Tuning a nanobody against a Caulobacteraceae DUF4826 protein

A tryptophan next to a glutamate in an acidic loop marks this site on a DUF4826 domain-containing protein from Caulobacteraceae. Around it lie helix and strand residues and further loops.

Target sequence: MTDQDEEAWCDARRSEVVEYLDRASLHHGEIGEWPAWHIAPYVSLWAIESVIAPGSVGWWALCGDLPTDYCAANDCRSPREAVAKIARTWLKSVAETAPDDTTLQGLGLDASLGPMLTSRANALLDWERDPAIWAEDR

Starting nanobody sequence: QVKLEESGGGLVQAGGSLRLSCAASGRTRRINRMGWFRQTPGKERELVAAIRWRRDSTHYADSVKGRFTISRDNAKSTVYLQMNSLKPEDTAVYYCAAFSLAMGKDYWGPGTQVTVSS

The two are predicted to dock like this:
């Protein structure tokens, strides 16, 4: 992927995060101009500013070839923690949902997409476990 | 994680012009905005101009509007401050700053002196 393709991909993901947070009616400050962490074209994680503590991250938002979701920063102090928290929440939700159950509709998915959500959660956890993914010089 | 380095300061007569540059290195894509602050002895550092790193949205202090222009060159990871119609009141140390939400801190250059003589 070229640098220009990466920028276009990241810009599109940022727009999706903006629309998602509007639909969620989340009261937030600035959204990061560039992902805090990403692997194009698969996944991006975005810092979302707290209104109560300006300059601090209030939430982390995940976007990419997977459902858009977020977690509170007080539960997830870093991008790596946020990725793991969201992935584990997805796995728990799938494990607790029978076929045709509407529980996954909170993620904008019908229950028949449980295997896809499991696949994406496992990919996120594989990345989270790999120290090379989080090295500063890479 | 981000290093900032100013250049272009110096001595200039009132009515003259200077162009300040600030080169950023390191993890610069995560920068939300960059700007210039200035400080005179005994006073608090004040914002002069700011620009969003990936957008052309700018902000200026009232005291410099119409005289100063902030711009950026993303390919060089550099922000510029064009200072025209300089006044003795503009004399200060000028600091480049970058703010990153994701990295959770402000980054500052060492500062460059601008002196405007009568």
């Amino acid at each position: 992927m070229t640098d220009q393709d990466e920028e276009a991909w990241c810009d599109a993901r940022r727009s999706e995060v903006v629309e998602y947070l509007d639909r969620a009616s989340l009261h937030h400050g600035e959204i990061g101009e560039w992902p805090a962490w990403h692997i194009a074209p698969y996944v991006s994680l975005w810092a979302i500013e707290s209104v109560i503590a300006p300059g601090s991250v209030g939430w982390w938002a995940l976007c990419g070839d997977l459902p858009t979701d977020y977690c509170a920063a007080n539960d997830c102090r870093s991008p790596r923690e946020a990725v793991a928290k969201i992935a584990r929440t997805w796995l728990k939700s799938v494990a607790e949902t029978a076929p045709d159950d509407t529980t996954l509709q909170g993620l904008g998915l019908d229950a028949s997409l449980g295997p896809m959500l499991t696949s994406r959660a496992n990919a996120l956890l594989d990345w989270e476990r790999d120290p090379a993914i989080w090295a500063e010089d890479r | 994680q981000v290093k900032l380095e100013e250049s272009g300061g110096g001595l200039v007569q009132a009515g003259g012009s200077l162009r300040l540059s600030c080169a950023a290195s390191g993890r610069t894509r995560r920068i939300n905005r960059m700007g210039w602050f200035r400080q005179t002895p005994g006073k608090e550092r004040e914002l002069v101009a700011a620009i969003r790193w990936r957008r052309d949205s700018t902000h200026y202090a009232d005291s410099v509007k119409g005289r100063f222009t902030i711009s950026r060159d993303n390919a060089k990871s550099t922000v510029y401050l064009q200072m025209n119609s300089l006044k003795p009141e503009d004399t200060a140390v000028y600091y480049c700053a970058a703010f990153s939400l994701a990295m959770g801190k402000d980054y500052w250059g060492p500062g460059t002196q601008v002196t405007v003589s009568s």

Numbering runs sequentially along each chain, without an antibody scheme. All structures and binding changes here come from computer prediction, not measurement. At the start, CDR1 and CDR2 bring arginines to the target's acidic residues, while CDR3 offers hydrophobic side chains.

The first candidate is N32D/S57R. Binder Asn32 in CDR1 rests against target Glu33, and Ser57 in CDR2 has no lasting contact. With these mutations, the binder is predicted to bind better, and both are carried forward. Asp32 adds a hydrogen bond to the backbone of target Glu33, Arg57 grazes target Glu30, and binder Arg27 gains a bond to the backbone of target Glu136. A carboxylate is a good acceptor for a backbone NH, though either mutation could be responsible.

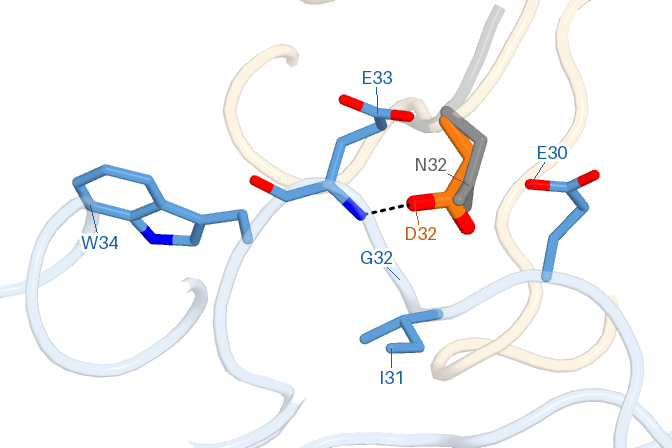
N32D near target Gly32, Glu33 and Trp34, with the old side chain gray, the new one orange and target residues blue. The close-ups each come from a single predicted structure, whose polar contacts are dashed; the text goes by what most predictions agree on, which may be fewer bonds.

Next is R30T/L101D. Binder Arg30 in CDR1 hydrogen-bonds to the backbone of target Ala36, and Leu101 in CDR3 lies on target Ala47, Ile48, Glu49, Ser56 and Val57. Predicted affinity turns out far lower than for the best design so far, with no reliable pose. Putting a charge on that largely nonpolar patch is a plausible cause, but the mutations are not separated.

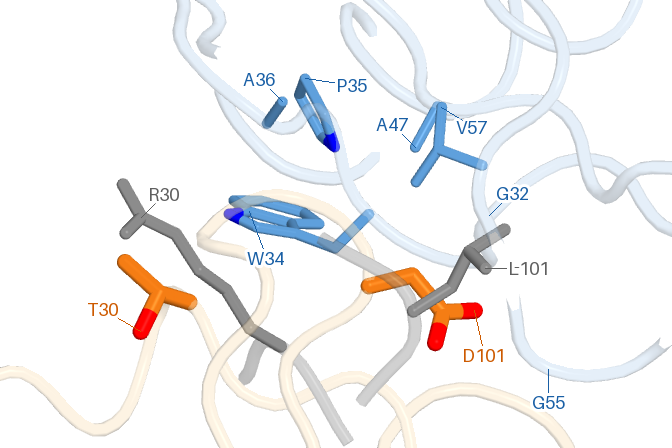
L101D and R30T near target Trp34, Ala36, Ala47 and Val57.

L101E changes that same leucine alone. Following it, the binder is expected to bind much more weakly, again without a dependable pose. A carboxylate here would probably shed water without compensation and be repelled by target Glu49.

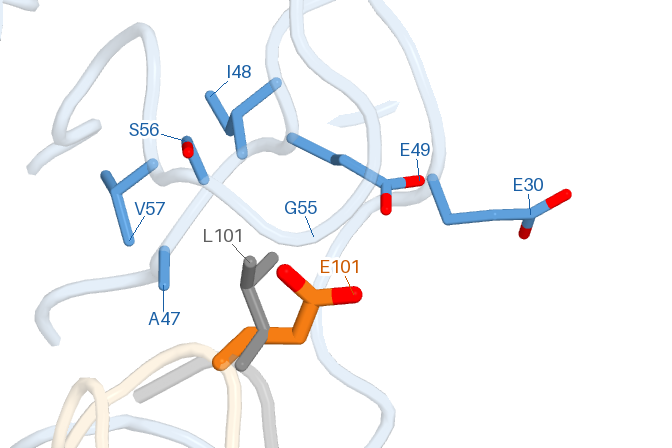
L101E beside target Ala47, Ile48, Glu49 and Val57.

G104E adds a side chain at a CDR3 position with no stable contact. If it is applied, modelled binding goes up, so it is kept. Glu104 lies against target Ser56 and Val57, hydrogen-bonds to the Val57 backbone and forms a salt bridge with target Arg77. Binder Arg52 and Arg55 also gain contacts with target Glu33, while Leu101 leaves target Ser56. The glutamate likely gives CDR3 an extra anchor.

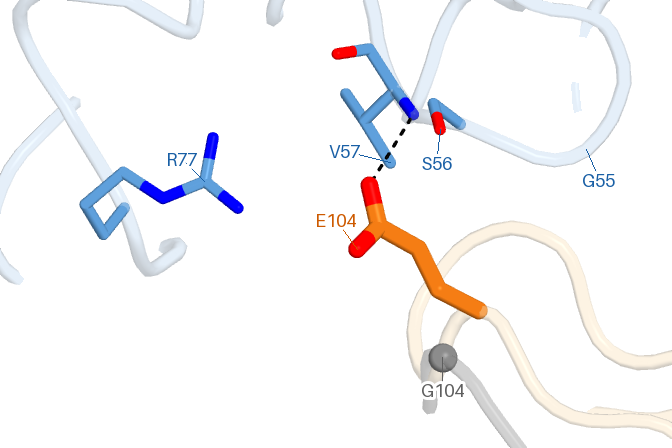
G104E with target Ser56, Val57 and Arg77.

R55E/L101Y alters two loops. Binder Arg55 in CDR2 forms salt bridges with target Asp11 and Glu33, despite lying against target Arg14, and Leu101 occupies its usual patch. Set against the best design so far, this variant is a much weaker predicted binder. The pose changes: Glu55 holds nothing consistently, and Tyr101 lands on target Gly32, Glu33 and Trp34. Charge reversal, an oversized ring or both could be to blame.

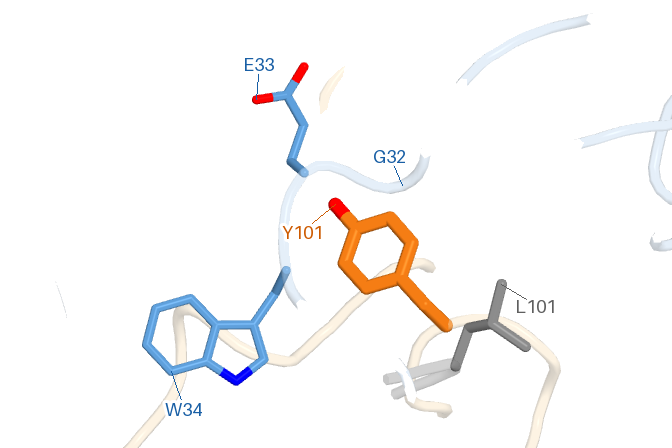
L101Y near target Gly32, Glu33 and Trp34, with the old binder laid onto the new pose.

S100R replaces a CDR3 serine that has no persistent target contact. If it is made, the binder is predicted to bind far worse, and no convincing pose emerges. The contacts don't explain this; perhaps arginine crowds the interface or reshapes the loop.

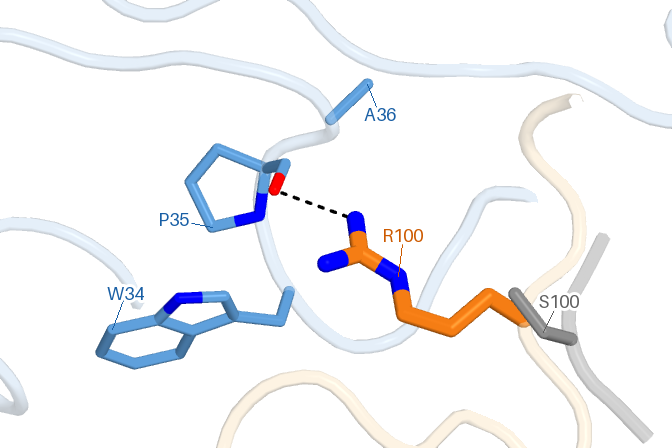
S100R near target Trp34, Pro35 and Ala36.

F99W enlarges the CDR3 ring that sits on target Gly55. Computed affinity comes out much lower, with the pose uncertain. Glycine lets a ring approach the backbone closely, and the bigger indole may not fit that space.

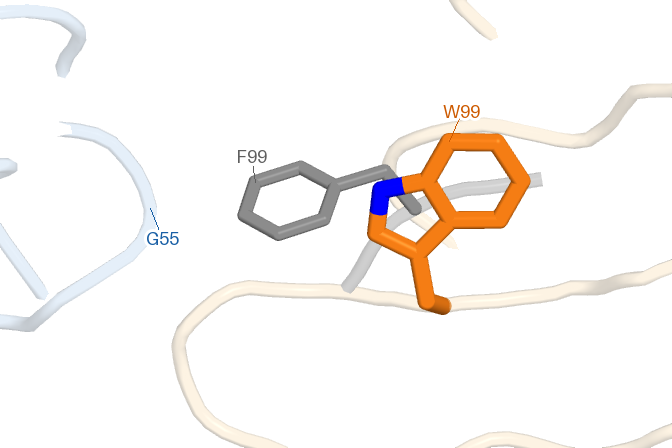
F99W beside target Gly55.

In R33K/M103L, binder Arg33 in CDR1 starts with salt bridges to target Glu30 and Glu49, while Met103 in CDR3 has no regular partner. Following these mutations, the binder is expected to bind more strongly, and both are retained. Neither new residue holds the target steadily, but binder Arg57 now pairs with target Glu30 and Leu101 regains target Ser56. Lys33 may leave room for Arg57, though Leu103 could contribute indirectly.

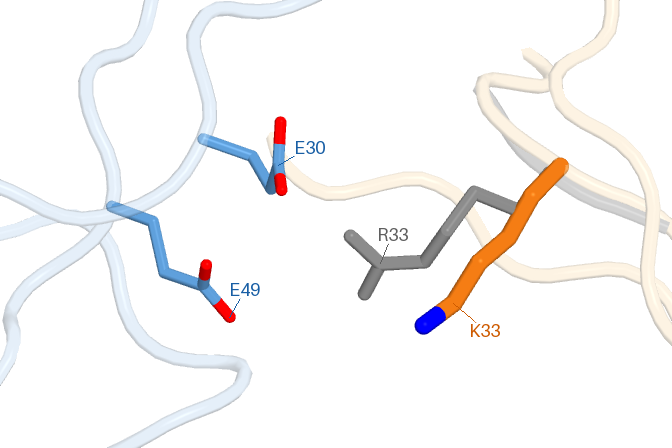
R33K with target Glu30 and Glu49.

R30I removes the binder arginine that bonds to the backbone of target Ala36. With it applied, predicted binding stays about flat, and it is not adopted. Ile30 makes no lasting contact, so that hydrogen bond seems dispensable.

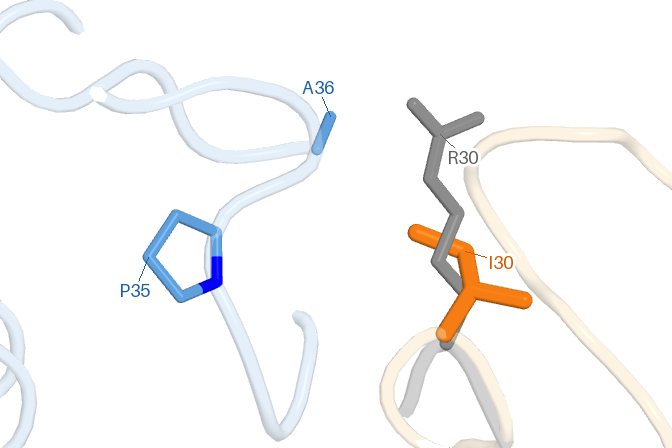
R30I near target Pro35 and Ala36.

A102G deletes the CDR3 methyl group resting on target Ala36. This variant is a weaker binder in the model than the best design so far. Gly102 only brushes target Ala47, Val57 and Trp60, although binder Arg27 picks up target Asp137. Lost packing and a floppier loop are likely costs.

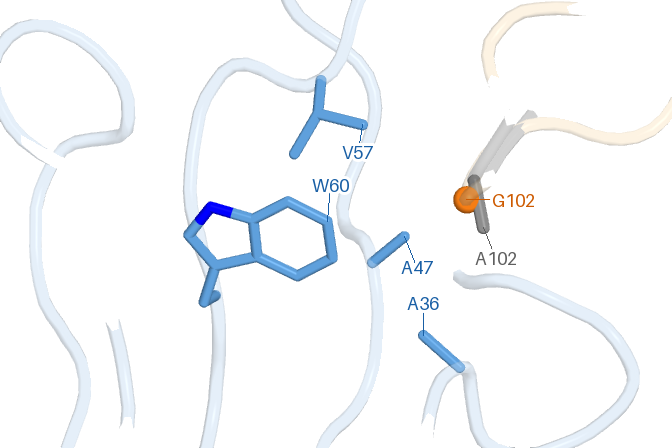
A102G among target Ala36, Ala47, Val57 and Trp60.

D32K/R52S changes two neighbors of target Glu33. Binder Asp32 bonds to its backbone and touches target Gly32, while Arg52 in CDR2 pairs with its side chain and leans on target Glu30. If both mutations are made, the binder is predicted to bind far worse. No trustworthy pose remains, plausibly because both grips on the loop are removed together.

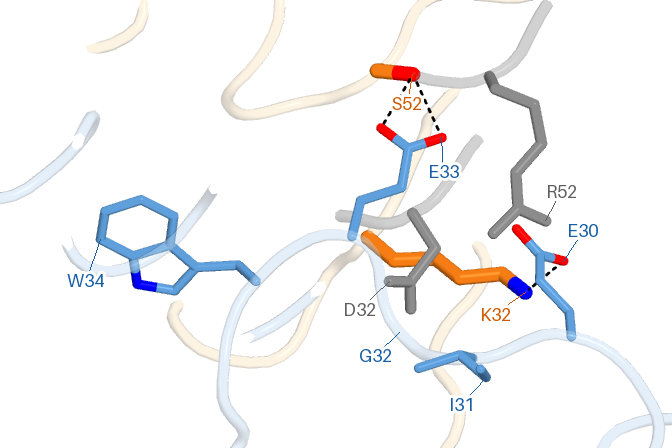
D32K and R52S along the target loop from Glu30 to Trp34.

D32A/E104H replaces the binder carboxylates that bond to the backbones of target Glu33 and Val57, respectively. Modelled affinity turns out much lower, and the binder cannot be placed with confidence. Alanine cannot accept a side-chain hydrogen bond and histidine differs in shape and charge, but their shares of the loss are unknown.

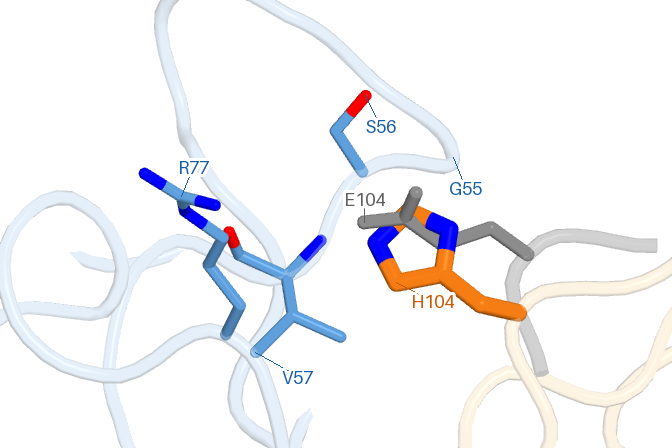
E104H near target Ser56, Val57 and Arg77.

R27D reverses the charge of a CDR1 residue that touches target Glu136 and bonds to its backbone. Afterward, the binder is expected to bind about as strongly as before, and Arg27 stays. Asp27 has no stable partner, suggesting that this contact is peripheral.

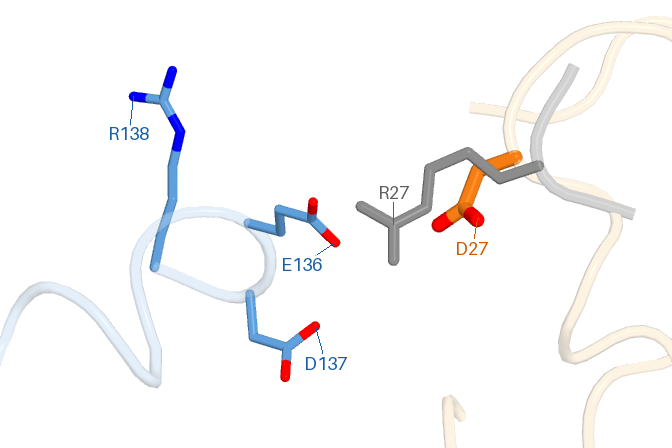
R27D near target Glu136, Asp137 and Arg138.

D32S alone shortens the binder side chain lying on target Gly32 and Glu33. When it is applied, predicted binding goes down sharply. Ser32 scarcely reaches target Glu33, and other contacts vanish: binder Arg54 with the Glu33 backbone, Arg57 with target Glu30, and Leu101 with target Ile48. Asp32 appears to help position the wider interface.

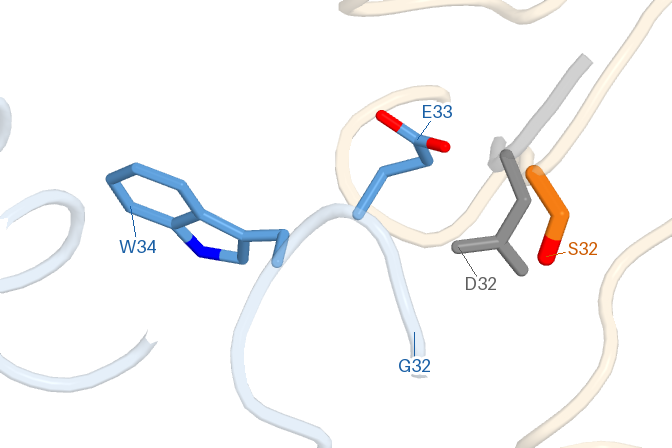
D32S with target Gly32, Glu33 and Trp34.

K105Q neutralizes a CDR3 lysine with no consistent target contact. The variant is a roughly equivalent predicted binder to the best design so far and is not kept. Gln105 also stays clear of the target, so the charge probably matters little.

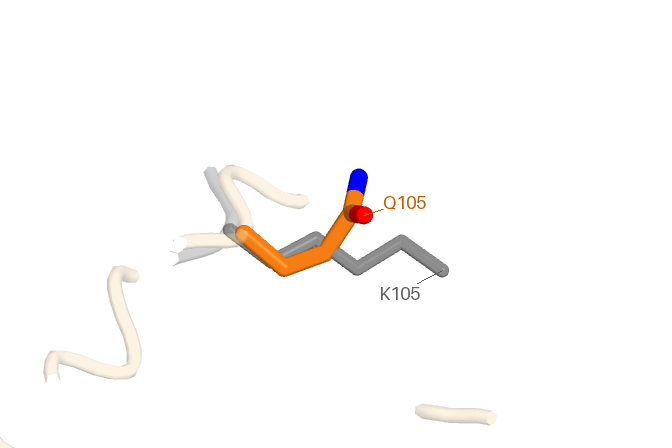
K105Q, with no target residue close enough to be drawn.

D32G removes the binder side chain that bonds to the backbone of target Glu33. If it is made, the binder is computed to bind far worse. Gly32 hardly meets the target, binder Arg52 leaves target Glu30, and Arg54 and Arg55 lose their backbone bonds to target Glu33. As with serine, the lost reach seems to loosen CDR2's hold.

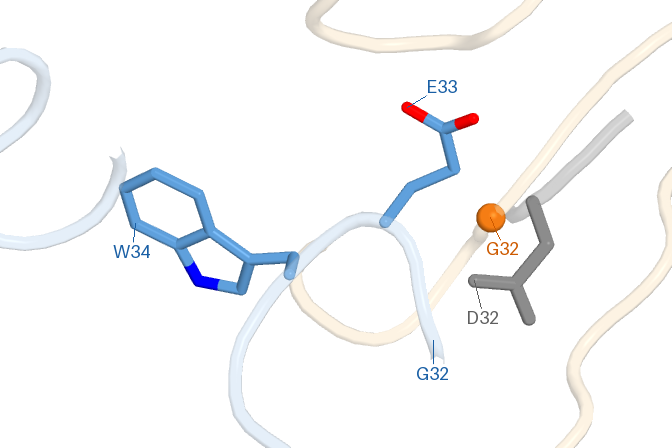
D32G with target Gly32, Glu33 and Trp34.

R57D/E104S changes binder Arg57, paired with target Glu30, and Glu104, which lies on target Ser56 and Val57. Predicted affinity ends up lower. Asp57 finds no steady partner, Ser104 only skims target Gly55 to Val57, and binder Arg52 and Arg55 give up contacts with the acidic loop. Repulsion at 57 and lost reach at 104 could each contribute.

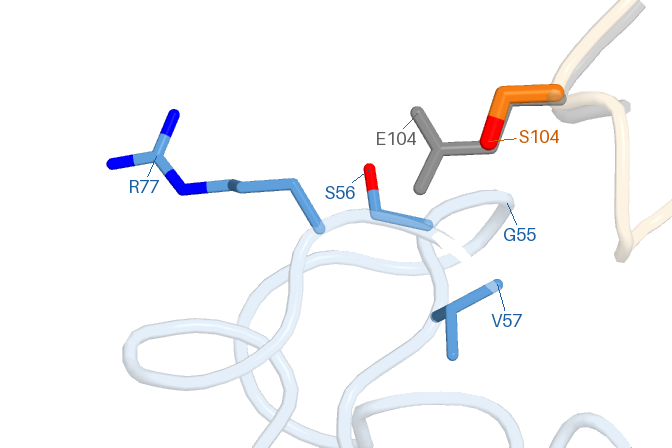
E104S near target Gly55, Ser56, Val57 and Arg77.

R30I/K105R again replaces the arginine bonded to the backbone of target Ala36, along with the noncontacting binder Lys105. Following both, the binder is expected to bind about as strongly as before, and neither is adopted. Ile30 lightly touches target Pro35 and Ala36, Arg105 makes no firm contact, and binder Arg27 gains target Asp137. Both positions again look tolerant.

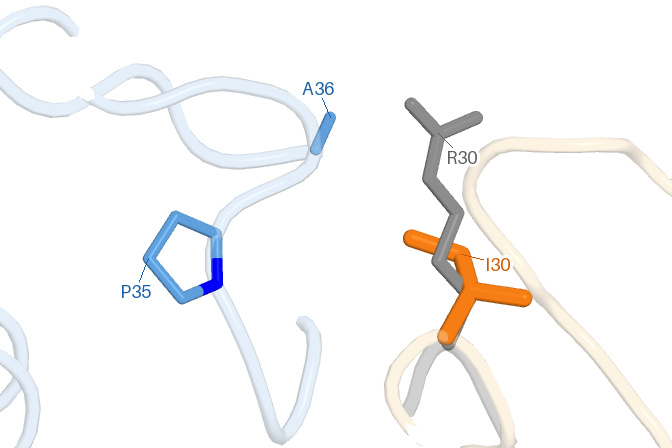
R30I beside target Pro35 and Ala36.

The best design overall carries N32D/R33K/S57R/M103L/G104E. It is predicted to bind far better than the start, with a confidently modelled interface.

Final sequence: QVKLEESGGGLVQAGGSLRLSCAASGRTRRIDKMGWFRQTPGKERELVAAIRWRRDRTHYADSVKGRFTISRDNAKSTVYLQMNSLKPEDTAVYYCAAFSLALEKDYWGPGTQVTVSS

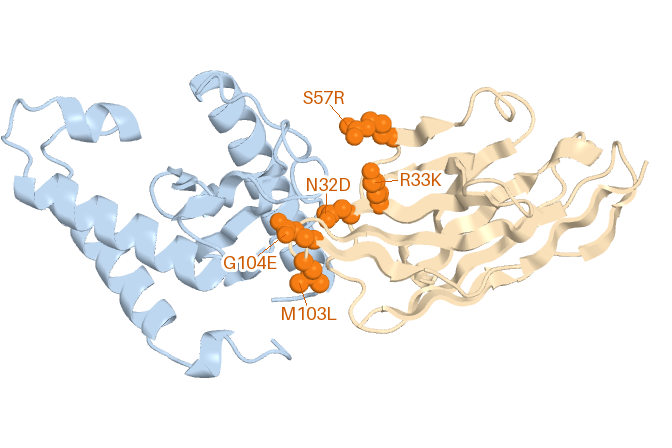
The final complex, with the target pale blue, the binder pale orange and side chains that differ from the start as orange spheres.

The predictions favor a binder that grips both the backbone and side chains of the target loop around Glu33. That means aspartate at binder position 32, even beside an acidic loop, supported by arginines at 52, 54, 55 and 57 that pair with target Glu7, Asp11, Glu30 and Glu33. Binder Arg29 also pairs with target Glu6, though none of these arginines is tested alone. In CDR3, they favor phenylalanine at 99, leucine at 101, alanine at 102 and glutamate at 104. Glu104 keeps its bond to the backbone of target Val57 in the final model, but not its salt bridge with target Arg77.

The changes to avoid, by these predictions, are serine or glycine at binder position 32, tryptophan at 99, arginine at 100, an acid at 101 and glycine at 102. Binder positions 27, 30 and 105 appear to leave more freedom.